Engineer: What surface of the target does this antibody Fv cover?

Analyst: It lies across several strands and the neighbouring loops of flagellar assembly factor FliW from Candidatus Paracaedibacteraceae, a patch mixing acidic and hydrophobic side chains. Every structure and binding outcome here is a computer prediction, not a measurement.

Engineer: The target sequence is: MNCETLSIPMTNPHLSERRVIMPQGIIGFGDIQHYTLTPLVLGEGTGLFWELQSVEDMDTSFILMSLPRLKIGETTISDLDFAAAIKHLGINPGDVETYLIISIEMDARGEKTVTANIRAPFVFHSASNRGWQVVLSDPKYPMAQVI

The starting binder, numbered sequentially along each chain, is: VH: QVQLTESGPGLVAPSQSLSITCTVSGFPLSDVAMHWVRQPPGKGLEWLVVITKYGREYYNSALKSRLSISKDNSKSQVFLKMNSLQTDDTAMYYCARLSKDNYWGQGTTLTVSS VL: DIELTQSPATLSVTPGDSVSLSCRASQSVEKFLHWYQQKSHESPRLLIKYATKLESGIPSRFSGSGSGTDFTLSINSVETEDFGMYFCQQSYSKPFTFGGGTKLEIK

Predicted starting complex, target first:
């Protein structure tokens, strides 16, 4: 995926922009708590990629990839590890939508690498419009999985 | 050093179309959202449009049918286009970065007159 | 669209007076309300962000208060350099509207 070629996604008639409150923010952006979550259309699919856009700072946004079965490629986040990671939130694992934050890195030769942060997924509790970035404790979950 | 510089035609006849360019330096355009704001002579500020870093566009609803925004990250340029110009579109046009990092260009004057 | 109504339209004051400028939103913008100053022939300058946070380099005589729908910019002991236009802006919801402005002028 190349962020420089992203365009305004097609409107999804069954999805709308949602307000998200993140009490603890994204790691590294803890002072930013108010976001909107809006679907992106990249290629054929809808519902796979999303934009998490700061309300407080229009320059701050993240591309998220939906992770509905806790699977990406050959990597699976175990249900037990996921439940442990969100236990402190007091929210049932079945009540959240799970996403991975996508990073795009460019080397000195202009080649791009797209990675997903499996170690610290974003979870969204739609009933409360609250989101968290939670950290999986097991080091087997990489912070930068090439996709 | 951050700089935002607007350039445009200055004087345009009614019913014509406008293209104004904002050239930025001091930051990658691909990392930021960019806004256009106008100010008629002696009047207040009117927010027009934003293009986000990923290219999503949001428009002032009153002007949406006549406005478009685009950008070229490789040239560090943002473009405002406005169709069907009327005399009341006469204003100073600013490009701006309206985030925690708040920067405004010096503006470019558009006069719509015969 | 969220409408911002500023009052009064004009304030005539003597240097040394303390003043308050009002901005009222047509619906809650939480704390996503910002204050700008604009002097003749200049671009706007950010004074207060997120209702209450003083921007770096702005004199401490400026302060902001409020949340939700009612906001106030206060200037303690107006100085001659403070005369000009003041605008509020909300960044809660697109489009990011501005208020109509308050002119602060010398009495």
């Amino acid at each position: 995926m190349n962020c420089e070629t992203l365009s305004i996604p097609m409107t999804n008639p069954h999805l709308s922009e949602r307000r998200v409150i993140m009490p603890q923010g994204i790691i590294g952006f803890g002072d930013i708590q108010h976001y909107t979550l809006t679907p992106l259309v990249l290629g054929e699919g809808t519902g796979l990629f999303w934009e998490l856009q700061s309300v407080e700072d229009m320059d701050t946004s993240f591309i998220l990839m939906s992770l509905p079965r806790l699977k990406i490629g050959e990597t699976t986040i175990s249900d037990l590890d996921f439940a442990a990671a969100i236990k402190h939130l007091g929210i049932n694992p079945g009540d959240v939508e799970t996403y991975l934050i996508i990073s795009i890195e460019m080397d000195a030769r202009g080649e791009k690498t797209v990675t997903a942060n499996i170690r610290a997924p974003f979870v969204f509790h739609s009933a409360s419009n609250r989101g968290w970035q939670v950290v999986l404790s097991d080091p087997k979950y990489p912070m930068a999985q090439v996709i | 050093q951050v700089q935002l510089t607007e350039s445009g035609p200055g004087l345009v006849a009614p019913s014509q179309s406008l293209s104004i360019t904002c050239t930025v330096s001091g930051f990658p355009l691909s990392d930021v959202a960019m806004h256009w704001v106008r100010q008629p002579p002696g009047k207040g500020l009117e927010w027009l449009v934003v293009i986000t870093k990923y290219g999503r566009e949001y428009y002032n609803s009153a002007l949406k049918s006549r406005l478009s925004i685009s950008k070229d990250n490789s040239k560090s340029q943002v473009f405002l286009k406005m169709n069907s110009l009327q005399t009341d579109d006469t204003a100073m046009y600013y490009c701006a970065r309206l985030s925690k990092d708040n920067y405004w260009g010096q503006g470019t004057t558009l006069t719509v007159s015969s | 669209d969220i409408e911002l109504t500023q009052s009064p339209a004009t304030l005539s004051v003597t240097p040394g007076d303390s003043v308050s400028l009002s901005c009222r939103a047509s619906q809650s913008v939480e704390k996503f309300l910002h204050w700008y100053q604009q002097k003749s022939h200049e671009s706007p300058r950010l004074l207060i962000k997120y209702a209450t946070k003083l921007e770096s380099g702005i004199p401490s005589r400026f302060s902001g208060s409020g949340s939700g729908t009612d906001f106030t910019l206060s200037i303690n002991s107006v100085e001659t350099e403070d005369f000009g236009m003041y605008f509020c802006q909300q960044s809660y919801s697109k489009p990011f509207t501005f208020g109509g402005g308050t002119k602060l002028e010398i009495k």

What does the mutant with VH valine 50 to serine and VH arginine 56 to tyrosine do to binding?

Analyst: It weakens predicted binding. Val50 rests against the target's Met58, and serine loses that contact. Tyr56 lies against target Asn12, Thr38 and Leu40, but gives up arginine's salt bridge to Glu51 and hydrogen bond to the Pro39 backbone. Either mutation could be responsible. The starting design remains the parent, the best so far.

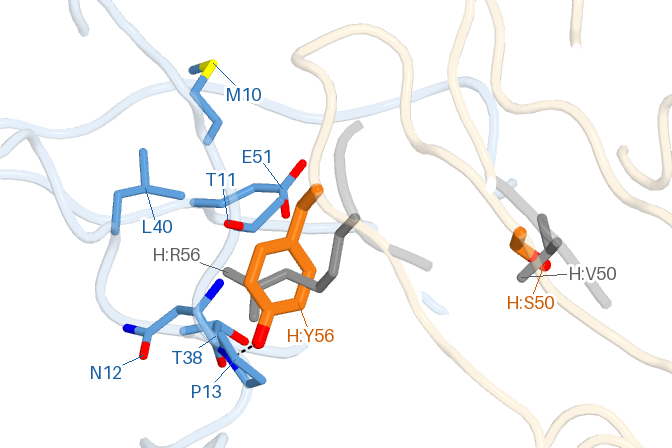
VH valine 50 to serine and arginine 56 to tyrosine near target Asn12, Thr38, Leu40 and Glu51, with old side chains gray, new ones orange and target residues blue. The close-ups each come from a single predicted structure, whose polar contacts are dashed; the text follows the consensus of the predictions, so the two can differ.

Engineer: Is VH aspartate 31 to histidine worse at binding than the parent?

Analyst: No, they're predicted to be comparable. Either side chain in this CDR-H1 position only grazes target Asp59. VH Arg97 loses some contact with Asp59, at no evident cost. The parent stays.

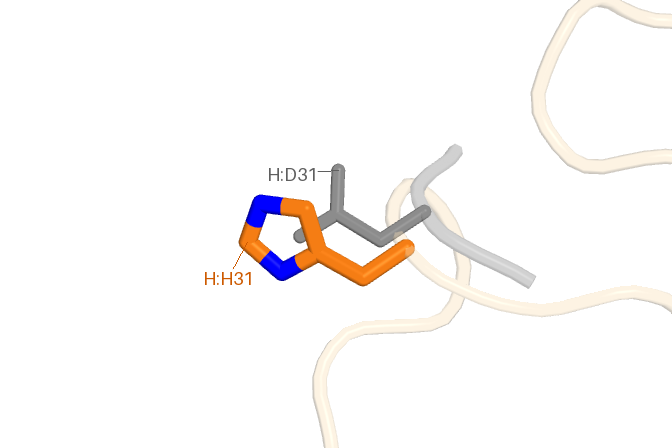
VH aspartate 31 to histidine, with no target residue near enough to show.

Engineer: I only have budget for mutants that improve binding. Does VH lysine 53 to leucine with VL lysine 94 to tyrosine qualify?

Analyst: It doesn't; predicted binding drops sharply. In the parent, Lys53 touches target Ser61 and hydrogen-bonds to its backbone, while Lys94 leans on target Met58. Removing two positive charges beside an acidic patch may hurt, but the mutant has no reliably placed complex to explain the drop.

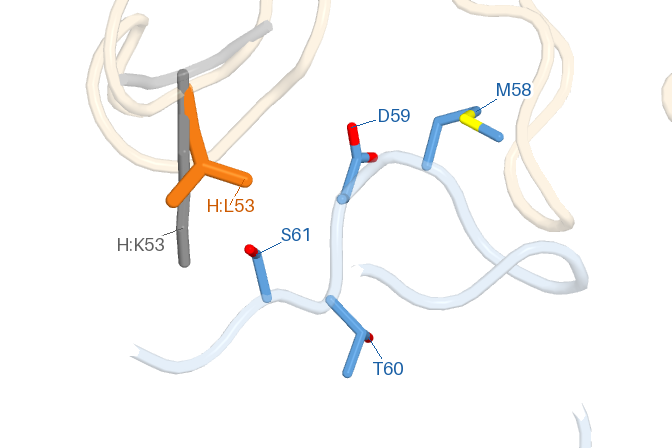
VH lysine 53 to leucine beside target Met58, Asp59, Thr60 and Ser61.

Engineer: What happens with VH arginine 56 to aspartate plus VH arginine 97 to valine?

Analyst: Predicted binding is far weaker, and again the docking is too uncertain to read. The parent's Arg56 pairs with target Glu51, and Arg97 with target Asp59. Aspartate could repel the first partner and valine cannot pair with the second, though I can't separate the effects.

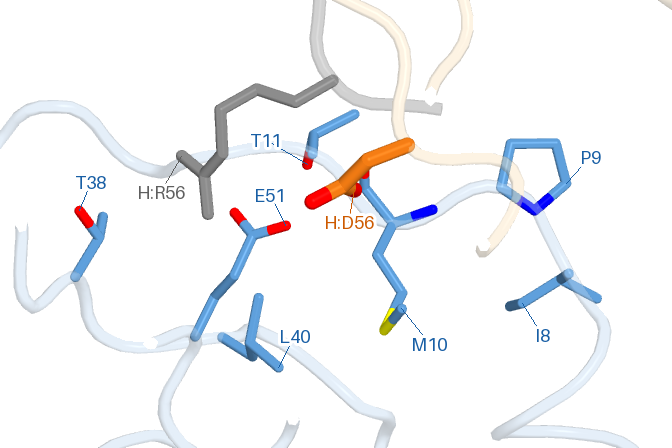
VH arginine 56 to aspartate near target Thr38, Leu40 and Glu51.

Engineer: Does VH arginine 56 to lysine bind worse than the parent?

Analyst: No, it's predicted to bind better, and it becomes the parent. Lysine keeps the hydrogen bond to the target's Pro39 backbone and settles against Leu40, while the Thr38 contact and Glu51 salt bridge disappear. That bridge seems dispensable. Perhaps the slimmer cation fits more comfortably, but the contacts alone don't account for the gain.

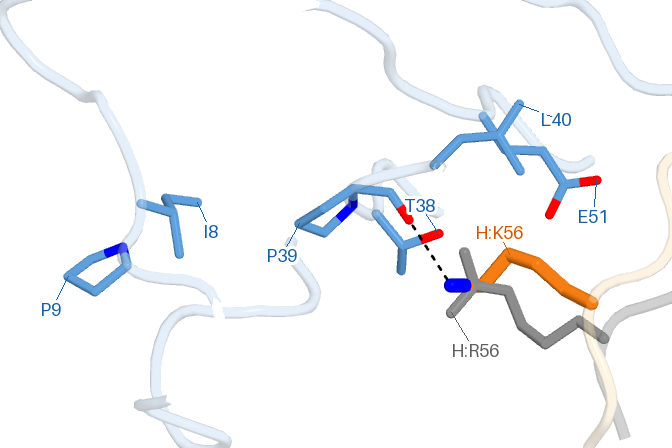
VH arginine 56 to lysine among target Thr38, Pro39, Leu40 and Glu51.

Engineer: Would VH arginine 97 to tyrosine with VH leucine 98 to phenylalanine earn a place in my budget?

Analyst: No, computed binding falls steeply. Tyr97 touches and hydrogen-bonds to target Asp59, but the salt bridge is gone. Position 98 only brushes target Met58 either way. VH Lys53 and Ser99 gain hydrogen bonds, while VH Lys100 leaves target Asp57. Both mutants lacking Arg97 fare badly, suggesting its charge matters, although each carries a second mutation.

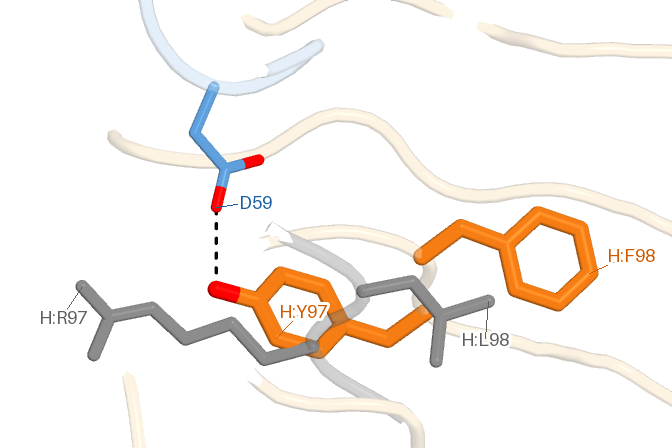
VH arginine 97 to tyrosine and leucine 98 to phenylalanine beside target Asp59.

Engineer: What do VL lysine 31 to leucine and VL phenylalanine 96 to glutamate do together?

Analyst: They weaken predicted binding. Position 31 makes no lasting target contact before or after. Phe96 in CDR-L3 presses against target Met58, which glutamate hardly reaches. Trading an aromatic ring for a charge beside methionine is the likelier cause, though losing Lys31's charge might contribute.

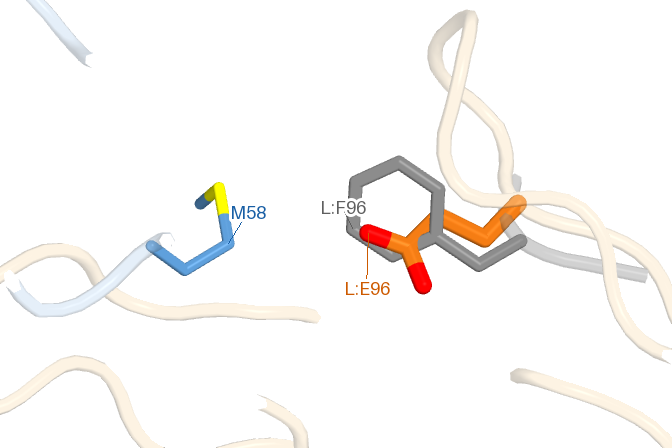
VL phenylalanine 96 to glutamate next to target Met58.

Engineer: Is VH serine 99 to arginine worse than the parent?

Analyst: Yes, far worse in the prediction. Ser99 in CDR-H3 sits against target Asp59 and hydrogen-bonds to it. Arginine loses both interactions and lies against target Asp57, which VH Lys100 stops touching. A positive charge looks attractive by this acidic loop, but the position appears to need a small, precisely placed hydroxyl.

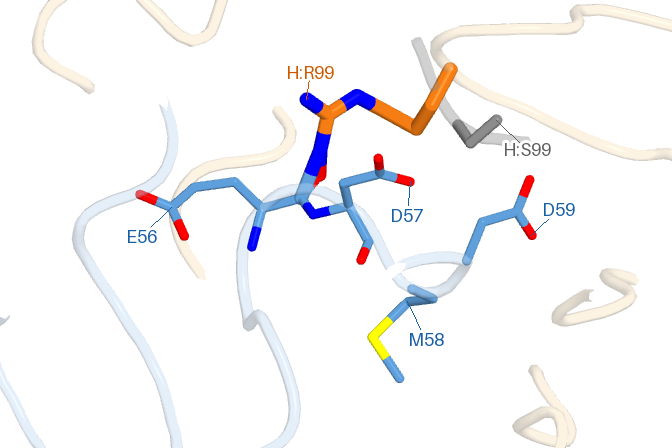
VH serine 99 to arginine by target Glu56, Asp57, Met58 and Asp59.

Engineer: Does VL serine 93 to arginine qualify as an improvement?

Analyst: It doesn't; predicted binding is flat. Neither side chain keeps a contact with the target, which probably explains the tolerance. The parent keeps serine.

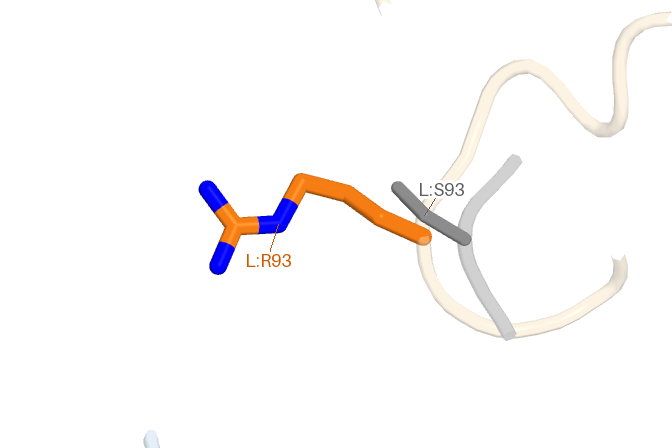
VL serine 93 to arginine, with no target residue within drawing range.

Engineer: How does binding respond to VH valine 32 to alanine with VH tyrosine 54 to phenylalanine?

Analyst: It's predicted to strengthen, so both mutations enter the parent. Phe54 keeps tyrosine's contacts with target Ser61, Phe62 and Ile63 and adds Leu40. Dropping the hydroxyl plausibly suits that largely hydrophobic patch. Ala32 has less contact with target Asp59 than valine does, while VH Lys53 gains a hydrogen bond to that residue's backbone. Either mutation, or both, could supply the gain.

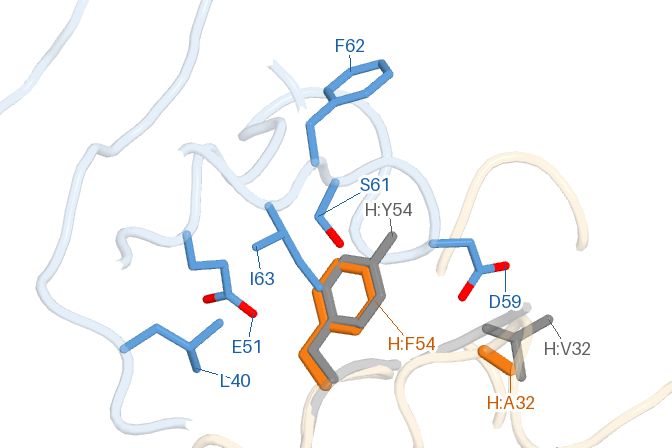
VH valine 32 to alanine and tyrosine 54 to phenylalanine with target Leu40, Asp59, Ser61, Phe62 and Ile63.

Engineer: Is the mutant with VH alanine 33 to threonine and VH tyrosine 58 to asparagine a poorer binder than this parent?

Analyst: Yes, it's predicted to be poorer. Thr33 keeps alanine's contact with target Met58 and backbone hydrogen bond to Asp59, and adds a bond to the Met58 backbone. However, VH Val50 loses touch with that methionine, perhaps through crowding. Asn58 also gives up tyrosine's faint contacts with target Glu17, Thr38 and Glu51. An extra hydrogen bond doesn't guarantee a gain.

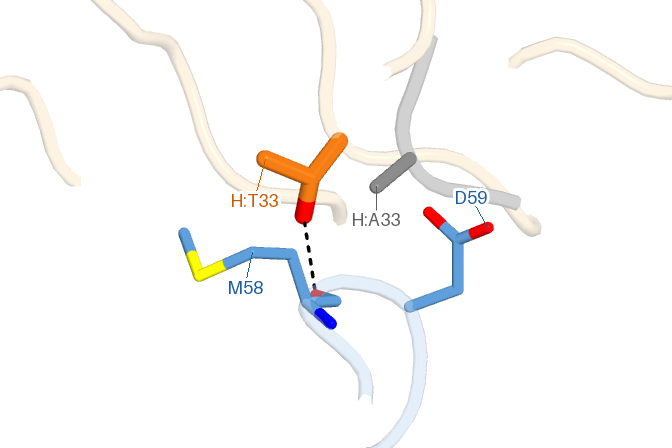
VH alanine 33 to threonine against target Met58 and Asp59.

Engineer: Is VL tyrosine 92 to aspartate with VL serine 93 to arginine worth my budget?

Analyst: It is; predicted binding rises, and this becomes the parent. Tyr92 lies against target Arg19 and hydrogen-bonds to it through its own backbone. Aspartate keeps that bond and adds a salt bridge. VH Thr52 also gains contact with target Glu51. Arg93 still has no stable contact and is neutral alone in an earlier parent, so I infer that Asp92 does most of the work.

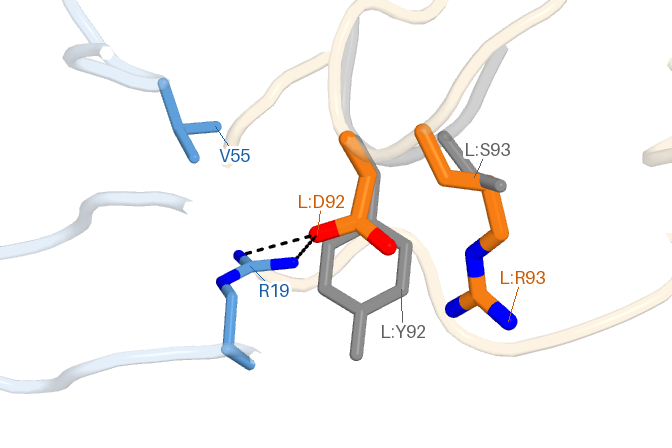
VL tyrosine 92 to aspartate and serine 93 to arginine near target Arg19 and Val55.

Engineer: What does VH aspartate 31 to glycine with VH lysine 56 to arginine do?

Analyst: It lowers predicted binding. Position 31 still only skims target Asp59. In this parent, Lys56 touches target Thr38 and Glu51 and bonds to the Pro39 backbone. Arginine restores the Glu51 salt bridge, but VH Thr52 loses its packing there, while VH Lys53 gains a bond to the target's Ser61 backbone. This fits the earlier preference for lysine, though glycine could also loosen CDR-H1.

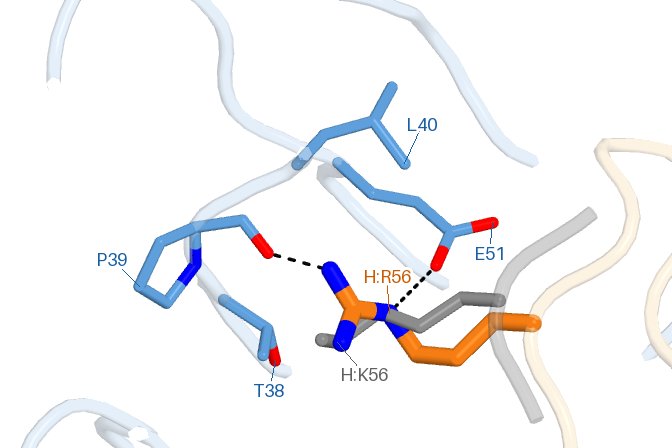
VH lysine 56 to arginine among target Thr38, Pro39, Leu40 and Glu51.

Engineer: Does VH serine 99 to threonine with VL phenylalanine 32 to tyrosine fall below the parent?

Analyst: Yes, its modelled binding is weaker. Threonine loses serine's hold on target Asp59 and only grazes Asp57 and Met58. Tyr32 keeps phenylalanine's contacts with target Val55 and Glu56 but loses His34. Both mutations may cost something. As with arginine at VH 99, a larger side chain fails to keep the hydrogen bond.

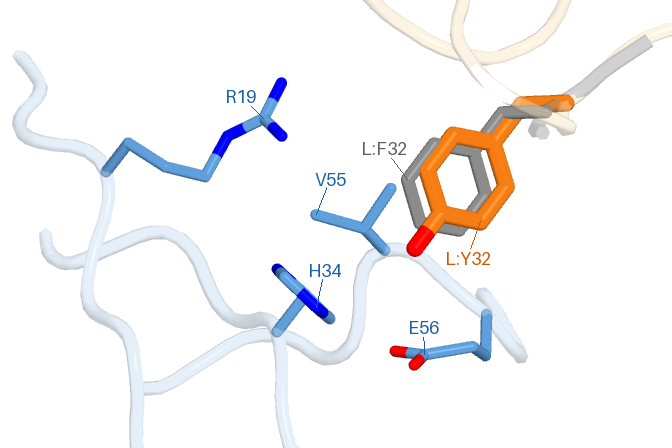
VL phenylalanine 32 to tyrosine near target Arg19, His34, Val55 and Glu56.

Engineer: Does VH histidine 35 to isoleucine with VH threonine 52 to tryptophan make the cut?

Analyst: It doesn't; predicted binding is much weaker. Ile35 meets target Met58 more fully than histidine does, and Trp52 reaches target Gln53 and Met58. But threonine's hydrogen bond and packing with target Glu51 vanish. VH Lys53 also comes off target Ser61, and VH Lys56 off Thr38 and Glu51. The bulky ring may displace CDR-H2, though isoleucine could share the blame.

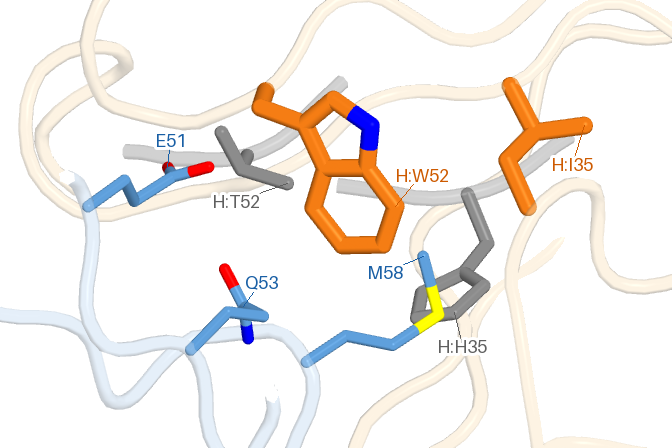
VH histidine 35 to isoleucine and threonine 52 to tryptophan by target Glu51, Gln53 and Met58.

Engineer: Which design is best overall?

Analyst: The one carrying VH Ala32, Phe54 and Lys56 with VL Asp92 and Arg93. It's predicted to bind far better than the start, with a confidently modelled interface.

Its sequence is: VH: QVQLTESGPGLVAPSQSLSITCTVSGFPLSDAAMHWVRQPPGKGLEWLVVITKFGKEYYNSALKSRLSISKDNSKSQVFLKMNSLQTDDTAMYYCARLSKDNYWGQGTTLTVSS VL: DIELTQSPATLSVTPGDSVSLSCRASQSVEKFLHWYQQKSHESPRLLIKYATKLESGIPSRFSGSGSGTDFTLSINSVETEDFGMYFCQQSDRKPFTFGGGTKLEIK

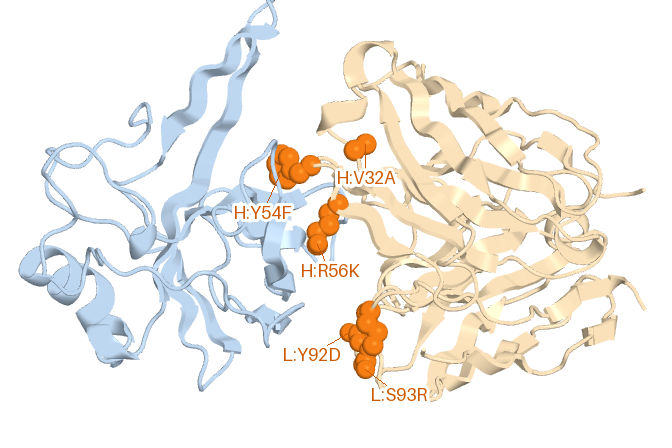
The final complex, with the target pale blue, the binder pale orange and side chains that differ from the start as orange spheres.

Engineer: So what does this target want from a binder?

Analyst: The predictions favor a close fit around the target's Met58 and Asp59. Met58 takes nonpolar contacts from VH Ala33, VH Val50 and VL Phe96. Asp59 takes a positive partner in VH Arg97, a small hydroxyl in VH Ser99, and hydrogen bonds involving VH Ala33 and Lys53.

On the target's strands, they favor VH Phe54 over Leu40, Phe62 and Ile63, the compact, polar VH Thr52 at Glu51, and lysine over arginine at VH 56. In VL, Asp92 complements target Arg19, Lys94 pairs with target Glu17, and Phe32 and Tyr50 cover the area around target Glu56.

They disfavor enlarging VH 99 and, less certainly because the mutations come in pairs, removing the charge at VH 97, adding bulk at VH 52, or putting polar groups in place of the nonpolar contacts with target Met58. Substitutions at the rim, at VH 31 and VL 93, offer no predicted gain alone.